The binder, an antibody Fv, covers a mostly helical surface of the phage tail tube assembly chaperone from Oenococcus oeni, where hydrophobic side chains lie among charged and polar ones. None of these binders has been made or tested; all structures and binding effects are predictions.

Target: MKILVKEFQEKPFEVPSSNRNVKKSLKIQISMNEADDIKDKSPLEIFKIRESNLDEMKIFIVETLRLNPKQIEKYDDLDVYSQIPSIAGHISGRLLGVPEDVFQKSVEEADKAKK

Starting design: VH: EVQLVESGGGLVQPGGSLRLSCAASGFDFSYSSMNWVRQAPGKGLEWVGEIFSPFFFGTTHYAESVKGRFTISRDDSKNSLYLQMNSLKTEDTAVYYCARANLLFGPGGPVTVFKNPWGQGTTVTVSS VL: DIVMTQTPLSLSVTPGQPASISCKSSQSLEILDIFTALNWVLQKPGQSPQRLIYEASKRDSGVPDRFSGSGSGTDFTLKISRVEAEDVGVYYCMQSKTLPTFGQGTKLEIK

A model of the two together, with the target as the first chain:
């Protein structure tokens, strides 16, 4: 399938809808959901969970899009609290059958919040 | 700290209407799916319905027992969830809880992942 | 709709003894063999419900390790290794693979 991630390039990425990529997509959604569940955890536990989730998102994005070294440099300049989770959610959602217009709506809502 | 506070419960006659509210705080309400769950006196839990975040077009789903009579809405500027109940029946008598959830998307569609805490509930009594 | 069937519906246990609650679903709750959409919810007397176990076997924060969930597919079990007085309440299994549905509940009492 074609997934546009303009942070890395202007042309859509060609991402196979393989069993491997679909399973990776569900795994990253589970990880992102668990990273938000920090009730009754110590500061050290919270730090470890969030660090692990950031590492997992990077591995998922880099491997799934097959980013080249220059695109990985662009990755390292992205906002870890907004841009990276948004990209991971976009790729994983598309591979799990979420329509692209859901993600266009997310951009519109994010732009309203900035105002 | 996450808090959910339901209000608007009361006594109403069959065929009447009532609007419940759930005030939310301590989390990003606009990113959450929201749910209503009810419990009739001496009975078990029953899911009533859900409303997705605006990022998923605020899509709603309802249990068959309330479809066409109940409407879920949200106001993200007020961090508030609503349940409009019309054409009330005696079997709608229950404590109504609100709960937040995240969505996981699988090949069969969205999967609701409920989170703690739930609200304390508000009581609706429908009696003739 | 996926039907959730619990057994027993009532359980009376001597303090310090184990308890076991069974839950069966009318359809598999597995998603891609990665995610099991089965939860256990506890409602203590006079309190709102709270999730104890998610993904069939994962404990929520603050849940004692005497609670354990197991099972896959359509058959699931909640075990309490040593029941304490604070464990009284009604235990529900709940699926969220489709529109959420609950089991009938199992009332746990101290004998």
């Amino acid at each position: 399938m074609k997934i546009l991630v303009k942070e890395f390039q202007e042309k859509p990425f060609e991402v196979p809808s393989s069993n491997r990529n679909v399973k990776k997509s569900l795994k990253i959604q589970i990880s992102m959901n668990e990273a938000d569940d920090i009730k009754d955890k110590s500061p050290l536990e919270i730090f470890k969970i969030r660090e692990s989730n950031l590492d997992e998102m990077k591995i998922f994005i880099v491997e799934t899009l097959r980013l080249n070294p220059k695109q990985i440099e662009k990755y390292d300049d992205l906002d870890v609290y907004s841009q990276i989770p948004s990209i991971a959610g976009h790729i994983s959602g598309r591979l799990l059958g979420v329509p692209e217009d859901v993600f266009q709506k997310s951009v519109e809502e994010a732009d309203k919040a900035k105002k | 700290e996450v808090q959910l506070v339901e209000s608007g419960g009361g006594l109403v006659q069959p065929g009447g209407s009532l609007r419940l509210s759930c005030a939310a705080s301590g989390f990003d309400f606009s990113y959450s799916s929201m749910n209503w769950v009810r419990q009739a006196p001496g009975k078990g839990l029953e899911w009533v319905g859900e409303i997705f975040s605006p990022f998923f077009f605020g899509t709603t789903h309802y249990a068959e027992s309330v479809k066409g009579r109940f409407t879920i809405s949200r106001d993200d500027s007020k961090n508030s969830l609503y349940l409009q109940m019309n054409s009330l029946k005696t079997e709608d008598t229950a404590v109504y809880y609100c709960a937040r959830a995240n969505l996981l998307f699988g090949p069969g569609g969205p999967v609701t992942v409920f989170k703690n805490p739930w609200g304390q509930g508000t009581t609706v009594t429908v009696s003739s | 709709d996926i039907v959730m069937t619990q057994t027993p519906l009532s359980l009376s246990v001597t303090p310090g003894q184990p308890a076991s609650i069974s839950c069966k679903s009318s359809q598999s709750l597995e998603i891609l063999d990665i995610f099991t959409a089965l939860n256990w919810v506890l409602q203590k007397p006079g309190q709102s419900p709270q999730r104890l176990i998610y993904e069939a076997s994962k404990r929520d924060s603050g849940v004692p390790d005497r609670f354990s969930g197991s099972g896959s597919g359509t058959d699931f079990t909640l075990k309490i290794s040593r029941v304490e007085a604070e464990d009284v309440g009604v235990y529900y299994c709940m699926q969220s693979k489709t529109l959420p549905t609950f089991g009938q509940g199992t009332k746990l009492e101290i004998k």

H: and L: mark the binder's heavy and light chains, each numbered sequentially, and target residues have no prefix. Each variant is built on the working design, the best one so far.

## Variant 1

Problem: H:F56 rests against V102, L:Y54 grazes E34, and L:S61 hydrogen-bonds to K41 and the K39 backbone. How does H:F56V/L:Y54K/L:S61D stack up against the starting design?

Solution: Roughly level in predicted binding, so it is set aside. H:V56 still meets V102, while L:K54 forms a salt bridge with D37 and L:D61 with K41. Repulsion between L:D61 and nearby D37 may offset these gains.

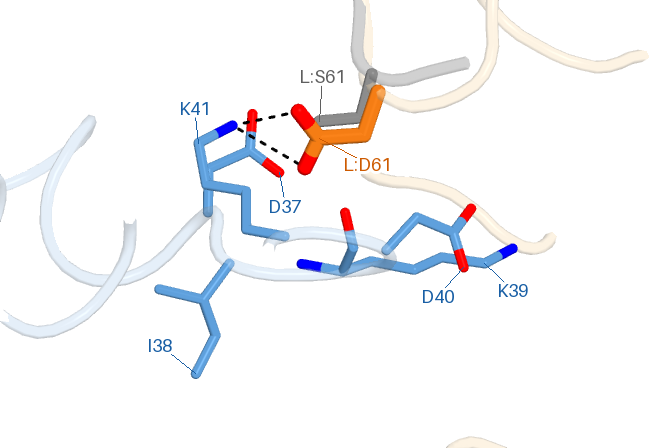
L:S61D beside D37, K39, D40 and K41, with the old side chain gray, the new one orange and target residues blue. Only one of the repeated predictions is pictured each time, with dashes for its possible hydrogen bonds; some don't hold up in repeat predictions, and the text doesn't count them.

## Variant 2

Problem: H:F57, in CDR-H2, lies against D101, V102 and K105. Is H:F57D likely to strengthen binding?

Solution: Yes, by prediction, and it joins the working design. The aspartate makes no stable contact here, but H:F55 gains A110 and H:F105 settles against Q29. Removing the ring may let these residues sit better.

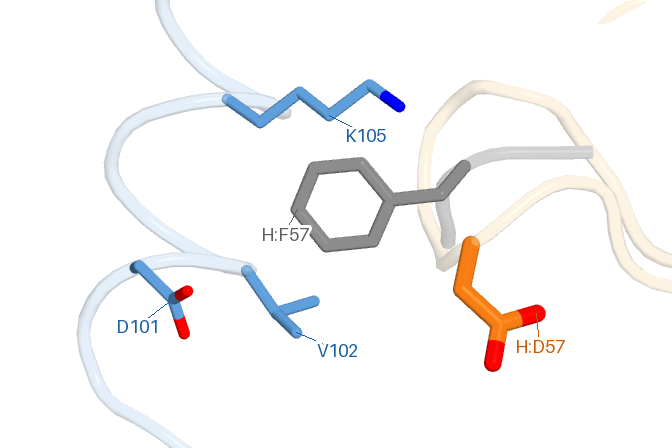
H:F57D with D101, V102 and K105.

## Variant 3

Problem: H:G106, in CDR-H3, only brushes L96. Does H:G106L tend to improve or spoil binding?

Solution: It is predicted to spoil it badly and is dropped. No reliable bound structure emerges. The loop may need glycine's small size or backbone freedom.

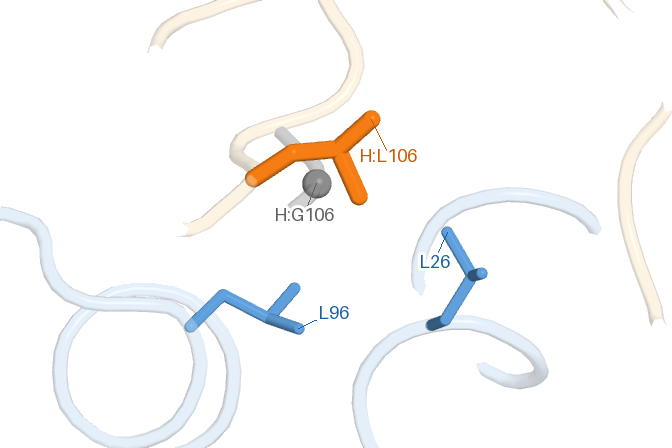
H:G106L with L26 and L96.

## Variant 4

Problem: H:P54 grazes K105 and E109, and L:Y54 grazes E34. H:F105 sits against Q29, L96 and V98, its backbone hydrogen-bonding to Q29. Is H:P54M/H:F105L/L:Y54M an upgrade or a downgrade?

Solution: A large predicted downgrade, so it is discarded. The binder cannot be placed with confidence. Losing proline's rigidity could unsettle CDR-H2, but no single mutation can be blamed.

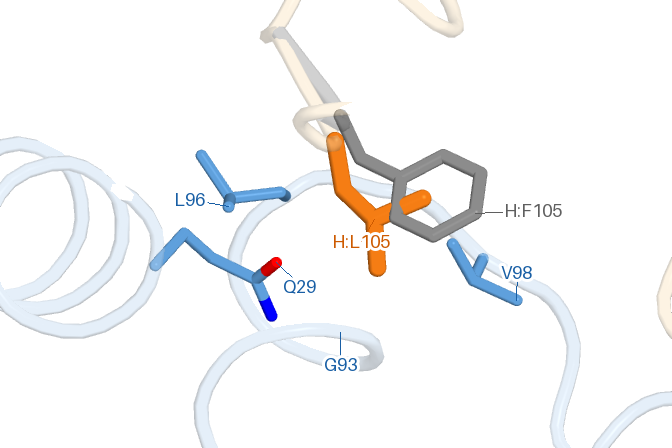
H:F105L with Q29, L96 and V98.

## Variant 5

Problem: H:F105 covers Q29, L96 and V98, L:I34 touches K23, L26 and K27, and L:E55 sits near the similarly charged E34. How does H:F105P/L:I34V/L:E55R compare with the working design?

Solution: Ahead in predicted binding, and all three mutations carry forward. H:P105 and L:V34 keep the same packing partners, though the backbone hydrogen bond to Q29 goes, and H:F56 gains V98. L:R55 takes over the salt bridge to E34 from L:K58. Turning repulsion into attraction plausibly helps, but its share is not isolated.

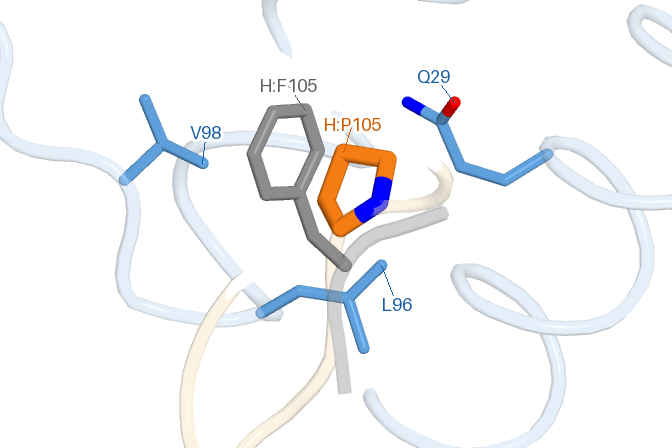
H:F105P with Q29, L96 and V98.

## Variant 6

Problem: L:I31, in CDR-L1, leans on L26. Is L:I31D likely to strengthen binding?

Solution: No, it is expected to weaken it, so isoleucine stays. Aspartate still reaches L26, but a charge probably pays for shedding water beside a leucine.

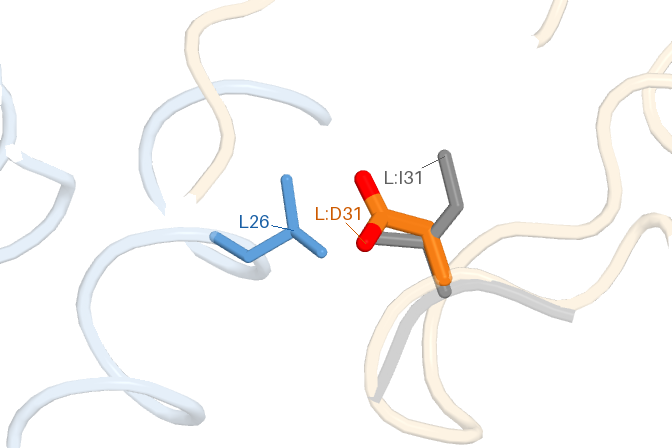
L:I31D with L26.

## Variant 7

Problem: H:F56 contacts V98 and V102; H:L104 contacts L26, Q29 and I30; and L:V34 contacts K23, L26 and K27. Does H:F56W/H:L104W/L:V34F tend to improve or spoil binding?

Solution: It spoils predicted binding severely and is not kept. The modelled complex is unreliable. All three side chains grow, so crowding is a reasonable guess.

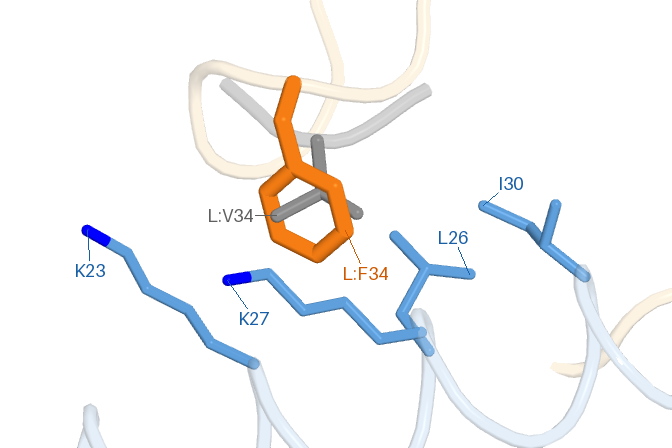
L:V34F with K23, L26, K27 and I30.

## Variant 8

Problem: H:P105 nestles against Q29, L96 and V98. Should H:P105W count as an upgrade or a downgrade?

Solution: A predicted downgrade, so proline remains. Tryptophan keeps L96 and V98 but loses Q29, and H:F56 comes away from V98 and V102. The bulky ring may displace CDR-H2.

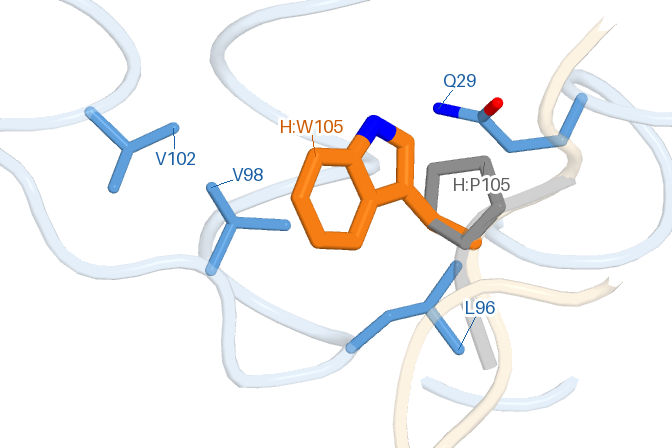
H:P105W with Q29, L96, V98 and V102.

## Variant 9

Problem: L:D60, in CDR-L2, lies near another acid, D37. How does L:D60A stack up against the working design?

Solution: About level in predicted binding, and it is not adopted. Alanine removes the like-charge pairing but makes no lasting contact, suggesting that this repulsion costs little.

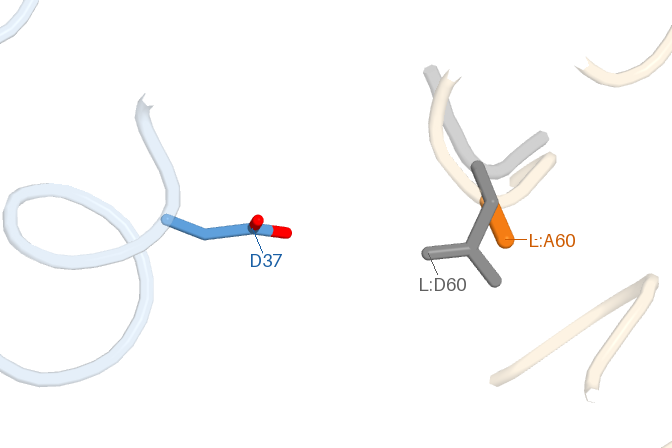
L:D60A with D37.

## Variant 10

Problem: H:F55 lies along S106, E109 and A110, its backbone hydrogen-bonding to S106. H:N102 hydrogen-bonds to N33, and H:P105 meets Q29, L96 and V98. Is H:F55W/H:N102Y/H:P105Q likely to strengthen binding?

Solution: No, modelled binding weakens, and the working design stands. Both hydrogen bonds go, H:W55 keeps only A110, and H:Q105 loses Q29. H:F56 loses its partners as it does with H:P105W, which suggests that replacing the proline contributes.

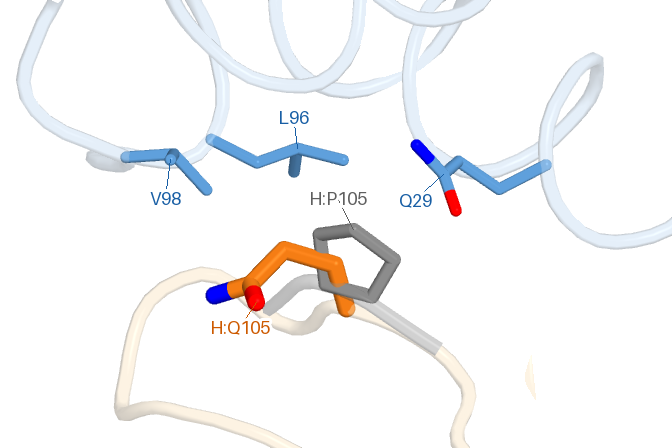
H:P105Q with Q29, L96 and V98.

## Variant 11

Problem: H:F55 spans S106, E109 and A110; L:L32 touches V22, K23 and L26; and L:Y54 skims E34. Does H:F55L/L:L32T/L:Y54Q tend to improve or spoil binding?

Solution: It is predicted to spoil it and is left behind. H:L55 shifts to K105 and S106, L:T32 hardly reaches L26, and L:I31 loses L26. A new salt bridge from H:D57 to K105 and hydrogen bonds from H:K115 to N33 apparently cannot repay the lost packing.

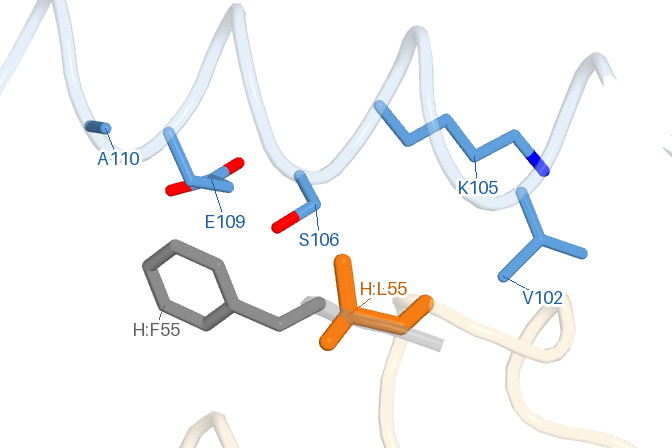
H:F55L with K105, S106, E109 and A110.

## Variant 12

Problem: L:D33, in CDR-L1, makes glancing contact with K23. Is L:D33Q an upgrade or a downgrade?

Solution: Essentially a lateral move by prediction, so aspartate stays. Glutamine finds no steady partner, and the original contact probably matters little.

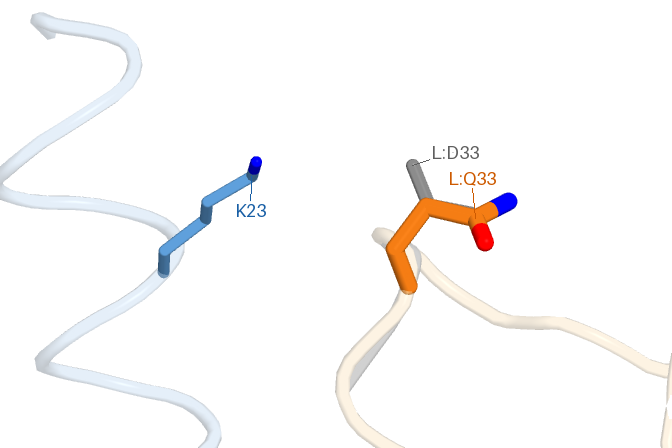
L:D33Q with K23.

## Variant 13

Problem: L:D33 still only just reaches K23. How does L:D33E compare with the working design?

Solution: Roughly level in computed binding, and it is not retained. The longer glutamate forms a salt bridge with K23, but exposure to water may leave that pair worth little.

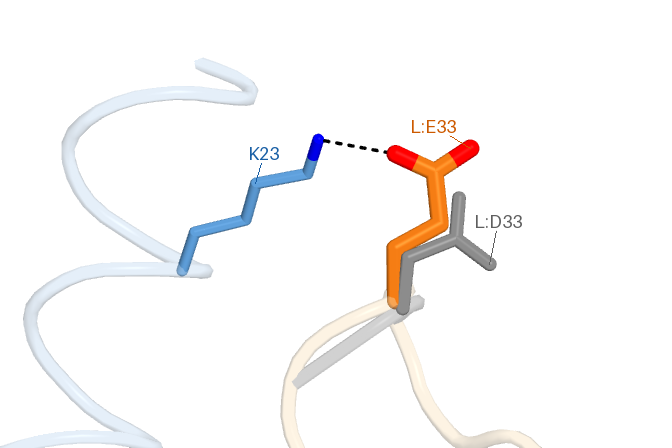
L:D33E with K23.

## Variant 14

Problem: L:F35, in CDR-L1, presses against I30. Is L:F35Y likely to strengthen binding?

Solution: Yes, it is predicted to, and it enters the working design. Tyrosine keeps the ring against I30. Its hydroxyl has no evident partner, so the contacts do not explain the gain.

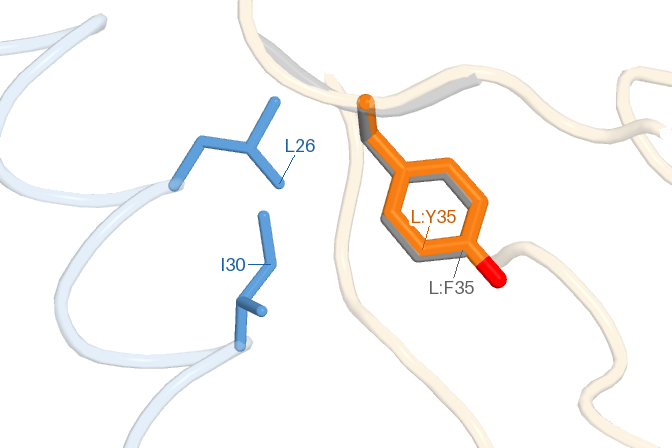
L:F35Y with L26 and I30.

## What the predictions favor

The best design overall carries H:F57D/H:F105P/L:I34V/L:F35Y/L:E55R. It is predicted to bind far better than the start, with a confidently modelled interface.

Final design: VH: EVQLVESGGGLVQPGGSLRLSCAASGFDFSYSSMNWVRQAPGKGLEWVGEIFSPFFDGTTHYAESVKGRFTISRDDSKNSLYLQMNSLKTEDTAVYYCARANLLPGPGGPVTVFKNPWGQGTTVTVSS VL: DIVMTQTPLSLSVTPGQPASISCKSSQSLEILDVYTALNWVLQKPGQSPQRLIYRASKRDSGVPDRFSGSGSGTDFTLKISRVEAEDVGVYYCMQSKTLPTFGQGTKLEIK

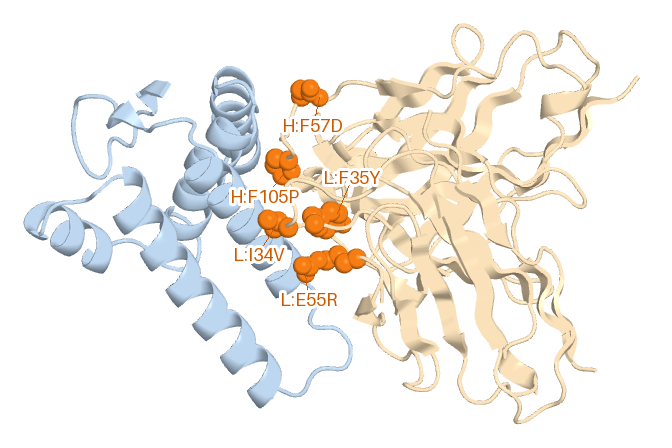
The final complex, with the target pale blue, the binder pale orange and side chains that differ from the start as orange spheres.

The predictions favor closely fitted hydrophobic packing. Around L26 and I30, that means aliphatic side chains at L:31, L:32, L:34 and H:104, with tyrosine at L:35. Along L96 to A110, it means proline at H:105 and phenylalanine at H:55 and H:56, though valine at H:56 is tolerated in one combination. Aspartate is preferred to phenylalanine at H:57, whose backbone hydrogen-bonds to K105 in the final model. The favored design also pairs H:N102 with N33 and L:R55 with E34.

The predictions argue against leucine in place of H:G106, tryptophan at H:105, an acid at L:31, and enlarging several packed side chains at once. Extra salt bridges to K23, D37 or K41 bring no clear predicted gain, so preserving the packing comes first.